# Nanobody variants against a bacterial plasmid stabilization system protein

Target sequence: MHNIFYTPQAQKDLADIRDFIEKNDPEIAIKVIETIFFYINNLSLFPHIGKQSNSQLWCREIIEPTFRYRIIYEYDGTHVRVVAIFKYKNM

Starting nanobody, numbered sequentially along the chain: QVQLVESGGGSVQAGGSLRLSCAASGYTSSINLFGWFRQAPGKEREGVAALYRAPGFPYYADSVKGRFTVSLDNAKNTVYLQMNSLKPEDTALYYCAATTRQNFRLLSEEYYDYWGQGTQVTVSA

Co-folded model of the target and the binder:
């Protein structure tokens, strides 16, 4: 299993997502946070499942399919480092 | 397995502060989520706060938001609950809990597999 680290930007993204959603619907905010962490934690076992970026050698992405959050991470063969988390829209 | 031992409970007057500690031992590297729960007399146990171990991301019940802070000292494997601006309705037996599961609900006690024995907090008017 690989250890998962979070950049300051990723930590801020999580807090912003929680704070924004819970103003209107605290129960949805919980579900969103739980779902995001579920898919990030899968990277400890399957760090290669993310789509590799053409522009950044170690950068990969997954999309959390329920609420459509895009999770950007780096994998260097040893560690997983979550870089950014944001809402995926029709991209 | 994982063992959890709470401490720091006691009696305070309304408006006071207490800090609870939860020392974790055993296979602590497998813990993904810590939780604090409380049970007042005659009531069901309720979730108070949760903390994702990595990256130390907290979530709070509405009733304690802004007053309570959960934190982790990874070196000591100890989770803290700093309780400020205490109210009589905060009077309860407080439990530390942990899970090693990947699939869990933050404030739902049924997803926490490891529990301490609880520490009493009493807030007088």
């Amino acid at each position: 299993m690989h250890n998962i680290f979070y950049t300051p930007q990723a930590q801020k993204d999580l807090a912003d997502i929680r704070d924004f959603i819970e103003k209107n619907d605290p129960e949805i905010a919980i579900k969103v946070i739980e779902t995001i962490f579920f898919y990030i934690n899968n990277l400890s076992l399957f760090p290669h499942i993310g789509k590799q970026s053409n522009s950044q050698l170690w950068c990969r992405e997954i999309i959390e399919p329920t609420f459509r959050y895009r999770i950007i991470y780096e994998y260097d063969g040893t560690h997983v480092r979550v870089v950014a988390i944001f809402k995926y829209k029709n991209m | 397995q994982v063992q959890l031992v709470e401490s720091g409970g006691g009696s305070v007057q309304a408006g006071g502060s207490l800090r609870l500690s939860c020392a974790a031992s055993g296979y602590t590297s497998s813990i993904n989520l810590f939780g604090w729960f409380r049970q007042a007399p005659g009531k069901e146990r309720e979730g108070v706060a949760a903390l994702y171990r990595a990256p130390g991301f907290p979530y709070y019940a509405d009733s304690v938001k802004g007053r309570f802070t959960v934190s982790l000292d990874n070196a000591k494997n100890t989770v803290y609950l700093q309780m400020n601006s205490l109210k009589p309705e905060d009077t309860a037996l407080y439990y530390c809990a942990a899970t090693t599961r990947q699939n869990f609900r933050l404030l739902s006690e049924e997803y926490y597999d490891y529990w301490g024995q609880g520490t009493q907090v009493t807030v007088s008017a």

All structures here are computed, so read every change in binding as a prediction rather than a measurement.

## Variant 1

Q: What does P55I do in the nanobody's CDR2?

A: Predicted affinity increases. Like proline, isoleucine touches target Y6 and Q11, though it gives up F37. Nanobody Y52 leaves target I33, settles against Y6 and hydrogen-bonds to Y6 and N41. Removing proline's rigid ring may let the loop fit better. P55I enters the working design.

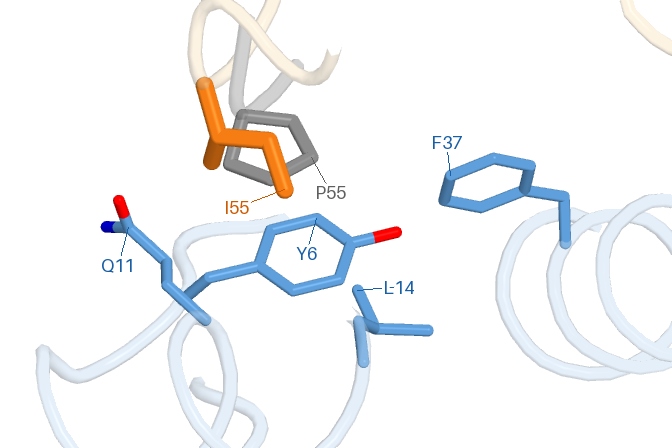
P55I beside target Y6, Q11, L14 and F37, with the old side chain gray, the new one orange and target residues blue. Each close-up shows one of several predicted models, with close polar atoms joined by dashes; the description keeps to bonds found in a majority of the models.

## Variant 2

Q: How does P58T, also in CDR2, fare?

A: The modelled interaction gets stronger. Either residue hydrogen-bonds to target R18 through its backbone. Nanobody Y59 gains contact with target E22, while Y52 loses its new hydrogen bonds and F57 leaves target A15. These trades do not clearly explain the gain, which may come from backbone freedom. P58T is carried forward.

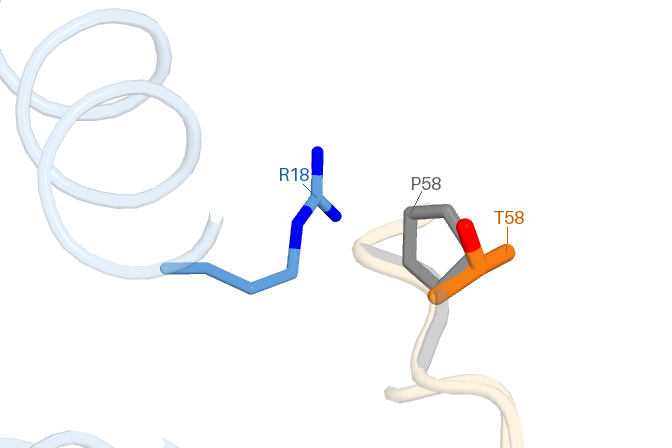
P58T beside target R18.

## Variant 3

Q: What follows from Y52N+I55L+T58V in CDR2?

A: Predicted affinity decreases sharply, and the nanobody cannot be placed reliably. The original residues meet target Y6, Q11, R18 and F37. Losing the Y52 ring against Y6 and F37 is a plausible cause, but the mutations cannot be separated. None is kept.

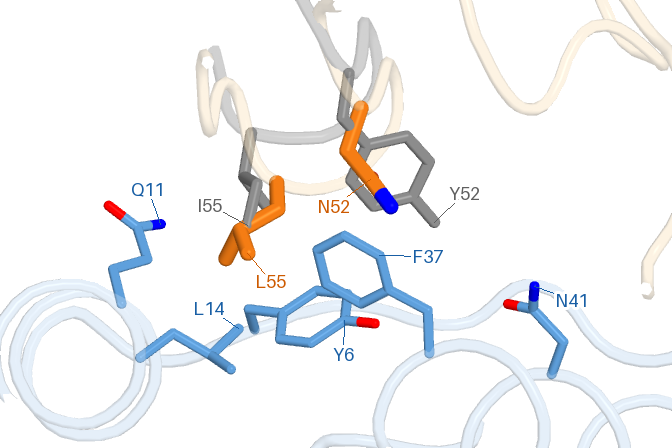
Y52N+I55L near target Y6, Q11, F37 and N41.

## Variant 4

Q: What about Y52I+F57V in CDR2 with L106R in CDR3?

A: This is expected to be a much weaker binder, with no dependable pose. Smaller side chains replace the rings that meet target F37, and a charged one replaces the leucine against target I30, I33 and E34. Any of these could disrupt nonpolar packing. The working design stands.

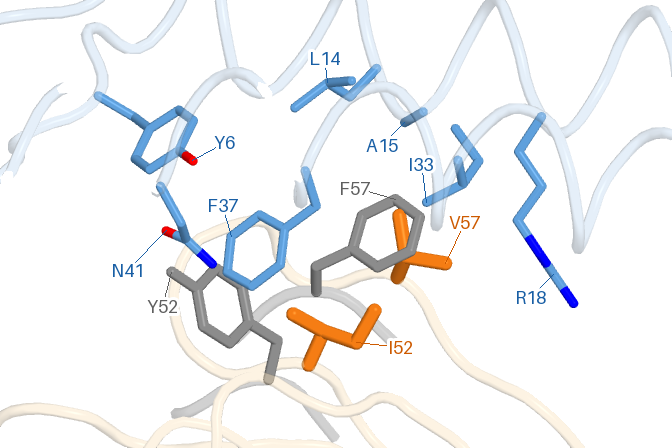
Y52I+F57V near target Y6, L14, R18, I33 and F37.

## Variant 5

Q: How does N103D in CDR3 affect binding?

A: The modelled interaction gets weaker. Both residues touch target F38, and their shapes are similar, so charge is the likely difference: aspartate is costly to strip of water beside a nonpolar ring. The mutation is dropped.

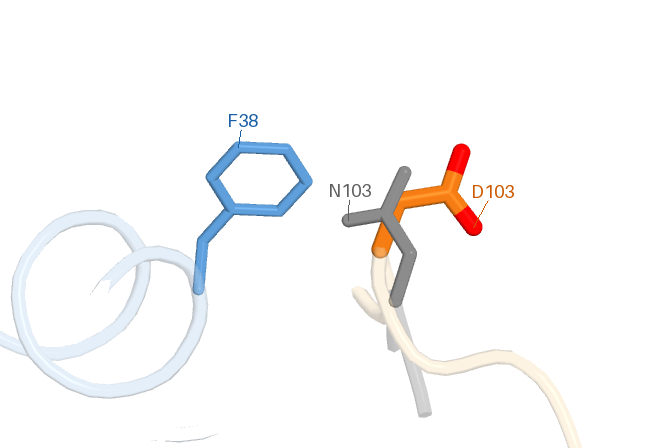
N103D beside target F38.

## Variant 6

Q: What happens with Q102K+N103Y+E109S in CDR3?

A: A stronger binder is expected. Y103 keeps target F38, reaches N41 and N42, and hydrogen-bonds to N42. K102 retains contact with target M1 and the backbone hydrogen bond to N41, and adds packing against N41, but loses glutamine's hydrogen bond to S44.

Position 109 has no lasting target contact before or after, while framework D62 now touches target P26. Tyrosine's reach is an appealing explanation, though this variant cannot assign credit. All three mutations join the working design.

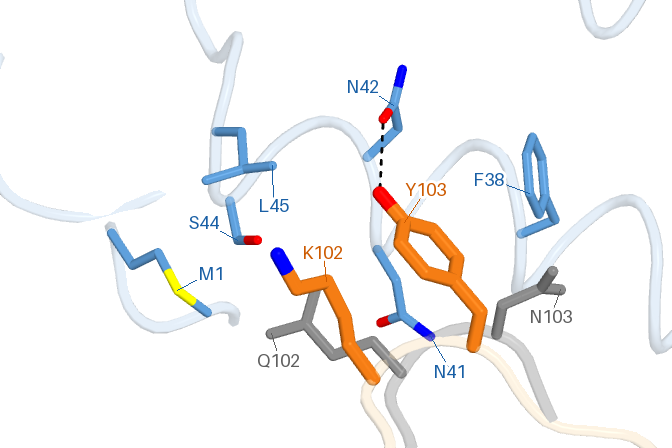
Q102K+N103Y among target M1, F38, N41, N42 and S44.

## Variant 7

Q: What is the effect of N32Y in CDR1 combined with CDR3's Y103D+L107F?

A: Predicted affinity is essentially unchanged. Y32 makes a new contact with target N41, D103 keeps only F38, and F107 touches I30 as leucine does.

Elsewhere, nanobody Y52 hydrogen-bonds to target Y6, and Y59 swaps its hydrogen bond to the I30 backbone for one to E22 while reaching A29. Framework D62 and K65 lose packing against target P26 and E22. Gains and losses may cancel, and the working design stays.

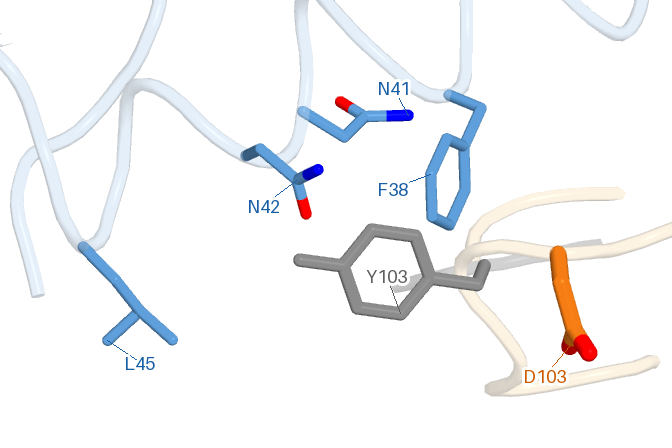
Y103D near target F38, N41, N42 and L45.

## Variant 8

Q: What does Y103D do alone?

A: Predicted affinity decreases. Tyrosine spans target F38, N41 and N42, whereas the short, charged aspartate holds no stable contact here. This suggests that tyrosine's packing and hydrogen bond contribute, so Y103 stays.

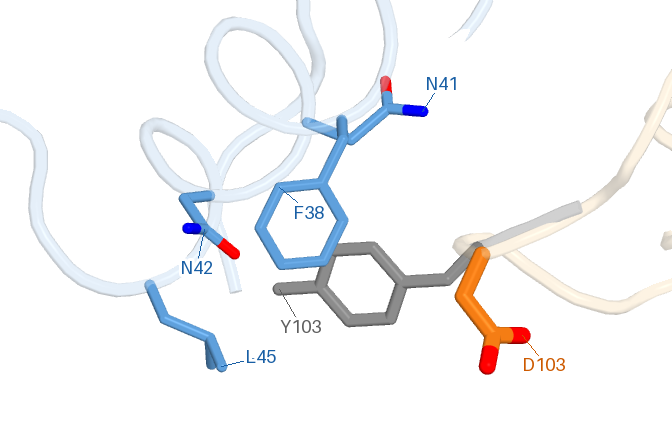
Y103D beside target F38, N41 and N42.

## Variant 9

Q: How does T58E+Y103T+L107V, spanning CDR2 and CDR3, compare?

A: The modelled interaction gets far weaker, and no trustworthy pose emerges. Glutamate might seem a good partner for target R18, but the existing hydrogen bond there uses the nanobody's backbone. The other mutations shorten side chains facing target F38 and I30. Individual effects are unresolved, and the set is discarded.

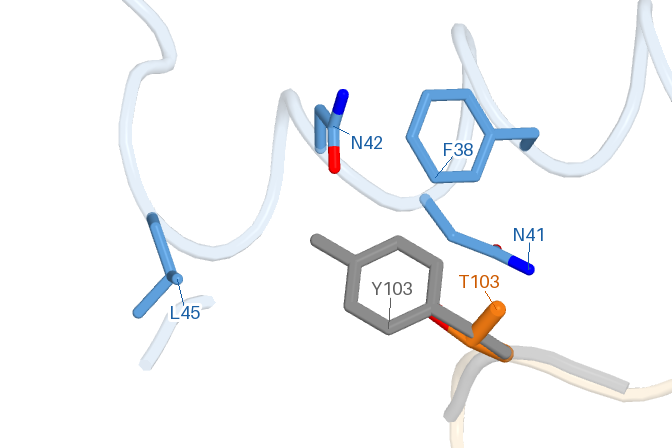
Y103T near target F38, N41, N42 and L45.

## Variant 10

Q: What if T58P restores the starting proline?

A: The result is expected to be a weaker binder. The backbone hydrogen bond to target R18 survives. Nanobody Y52 regains its hydrogen bond to target Y6 and F57 regains A15, but Y103 loses packing against N42. As in variant 2, threonine is preferred, perhaps through its effect on loop shape, and it is retained.

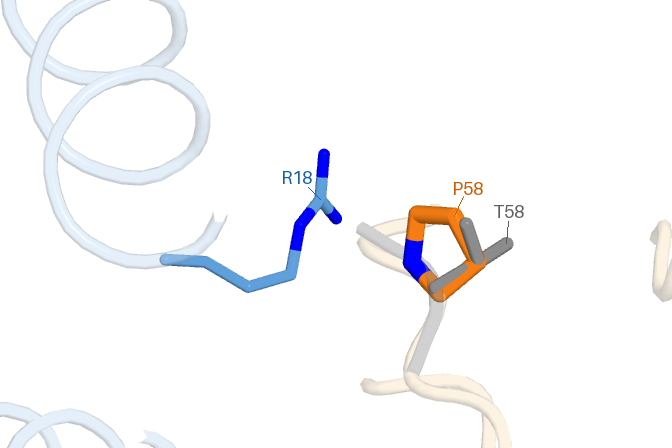
T58P beside target R18.

## Variant 11

Q: What does L106R do by itself?

A: Predicted affinity decreases steeply, leaving the pose uncertain. Leucine rests against target I30 and E34, with a backbone hydrogen bond to E34. Although arginine could in principle pair with that glutamate, its long, charged side chain probably suits the nonpolar surface at I30 poorly. L106 remains.

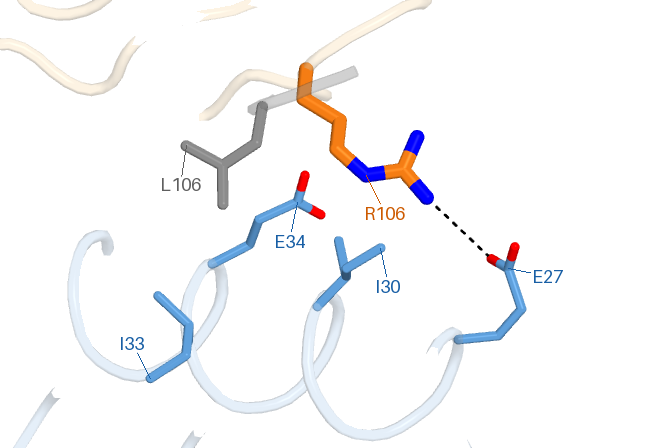
L106R near target E27, I30, I33 and E34.

## Variant 12

Q: How does N32Y fare alone?

A: A much weaker binder is expected. Tyrosine reaches target N41 where asparagine has no persistent contact, but nanobody Y59 loses its hydrogen bond to the target I30 backbone. The bulky ring may shift the fit, and it is not kept.

Both N32Y and Y103D lower predicted affinity separately, yet variant 7 holds level. L107F may compensate there, or the mutations may interact.

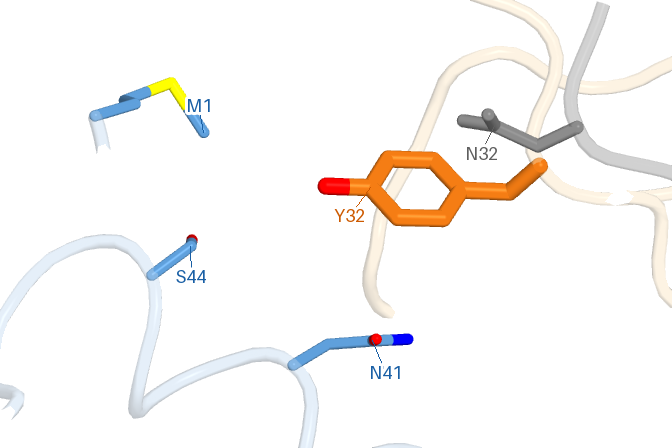
N32Y near target M1, N41 and S44.

## Variant 13

Q: What happens with N32Y+R53K+T99S, one mutation in each CDR?

A: The modelled interaction again gets much weaker than the working design's. Y32 touches target N41, while positions 53 and 99 make no regular target contact in either form. The contacts do not explain the loss, though N32Y alone behaves similarly. Nothing is carried forward.

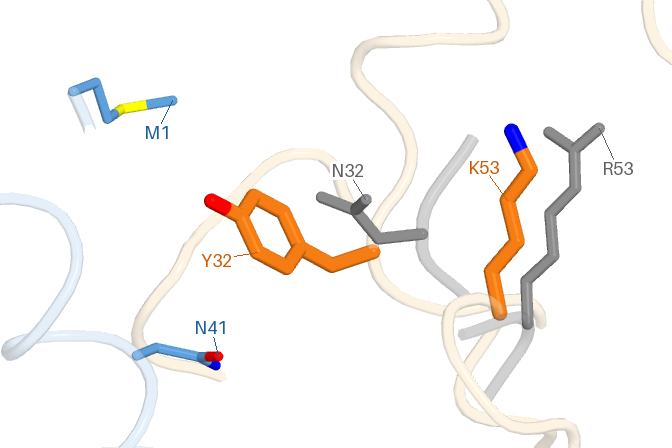
N32Y+R53K near target M1 and N41.

## Variant 14

Q: What is the result of F57I in CDR2?

A: Predicted affinity decreases greatly, and the model finds no convincing placement. Phenylalanine lies against target L14, R18, I33 and F37. Isoleucine is also hydrophobic, but its shorter, branched shape probably cannot fill that space as a flat ring does. F57 stays.

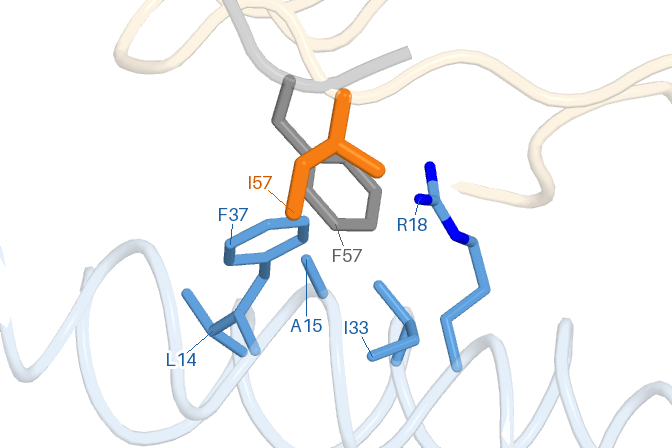
F57I among target L14, A15, R18, I33 and F37.

## Variant 15

Q: How does Y103L affect the interaction?

A: It is expected to make a far weaker binder. Leucine keeps target F38 but loses N41 and N42, including the hydrogen bond, and nanobody K102 also loses packing against N41. Nonpolar contact alone seems insufficient, although the contacts do not explain why leucine costs more than aspartate. Y103 is retained.

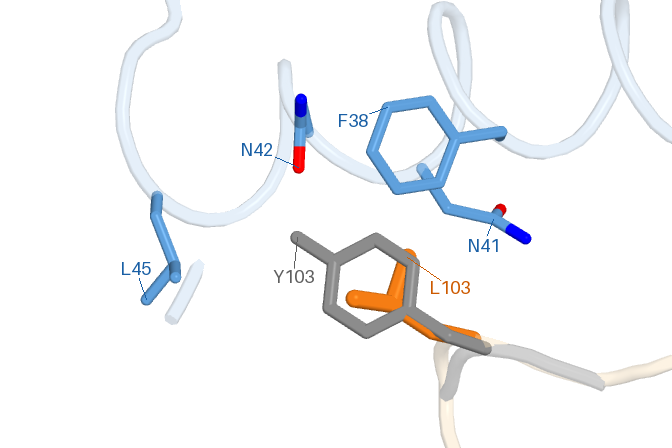
Y103L beside target F38, N41, N42 and L45.

## Variant 16

Q: And Y103T on its own?

A: The modelled interaction gets much weaker, with no reliable pose. Threonine has a hydroxyl, but probably lacks the reach to cover target F38 and hydrogen-bond to N42 as tyrosine does. This mutation could by itself account for variant 9's outcome. The working design is unchanged.

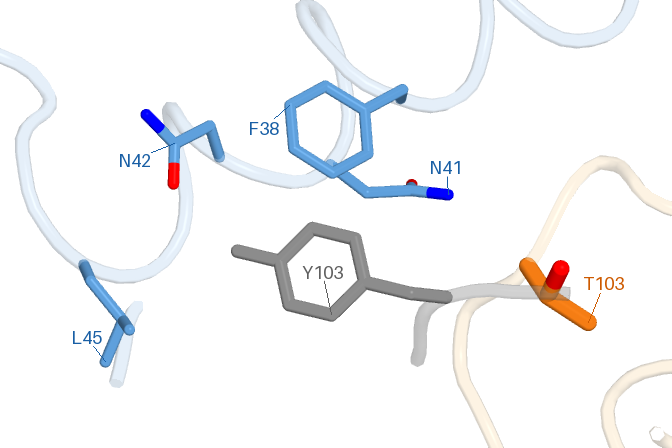
Y103T laid onto the earlier design's pose, near target F38, N41 and N42.

## Variant 17

Q: What comes of Y52G+I55Y in CDR2 with L107S in CDR3?

A: Predicted affinity decreases by a wide margin, and the complex cannot be modelled with confidence. Glycine removes the ring against target Y6 and F37, tyrosine adds bulk near Y6 and Q11, and serine replaces a nonpolar contact with I30. Any could be responsible, and none is adopted.

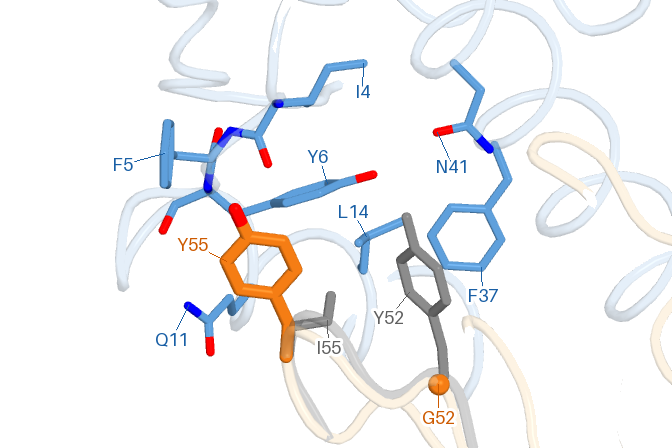
Y52G+I55Y laid onto the earlier design's pose, near target Y6, Q11, F37 and N41.

## The final design

Variant 6 is the best overall, carrying P55I+P58T+Q102K+N103Y+E109S. It is expected to be a much stronger binder than the starting nanobody, and its interface is modelled with confidence.

Final sequence: QVQLVESGGGSVQAGGSLRLSCAASGYTSSINLFGWFRQAPGKEREGVAALYRAIGFTYYADSVKGRFTVSLDNAKNTVYLQMNSLKPEDTALYYCAATTRKYFRLLSSEYYDYWGQGTQVTVSA

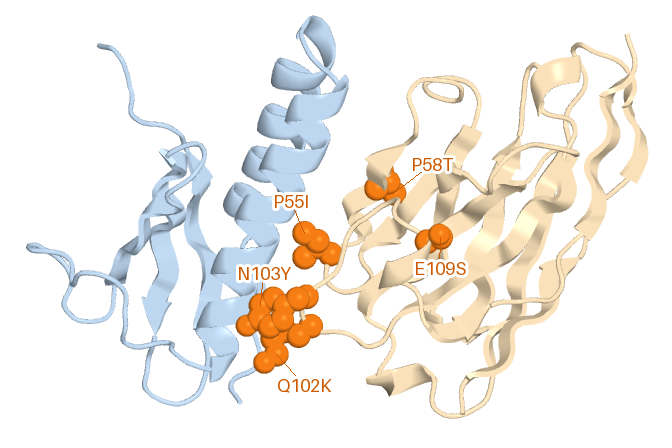
The final complex, with the target pale blue, the nanobody pale orange and side chains that differ from the start as orange spheres.

## What this target wants from a binder

The predictions favor aromatic and nonpolar side chains across the target's largely helical binding surface. Single mutations support phenylalanine at nanobody position 57 against target L14, R18, I33 and F37, and leucine at 106 against I30 and E34. They also support tyrosine at 103, which combines a ring for target F38 with a hydrogen bond to N42. In CDR2, isoleucine at 55 and threonine at 58 are each preferred to proline.

Other contacts appear in the model but are not tested in isolation. Nanobody Y52 and F104 meet target F37, L107 meets I30, and K102 meets M1 and N41. Y59 hydrogen-bonds to the target backbone at P26 and I30, while K65 and R105 form salt bridges with target E22 and E34.

The predictions argue against replacing the rings at nanobody positions 57 and 103 with smaller side chains, placing aspartate at 103 or arginine at 106, and introducing tyrosine alone at 32. Variants that remove Y52 also fare poorly, though always alongside other mutations.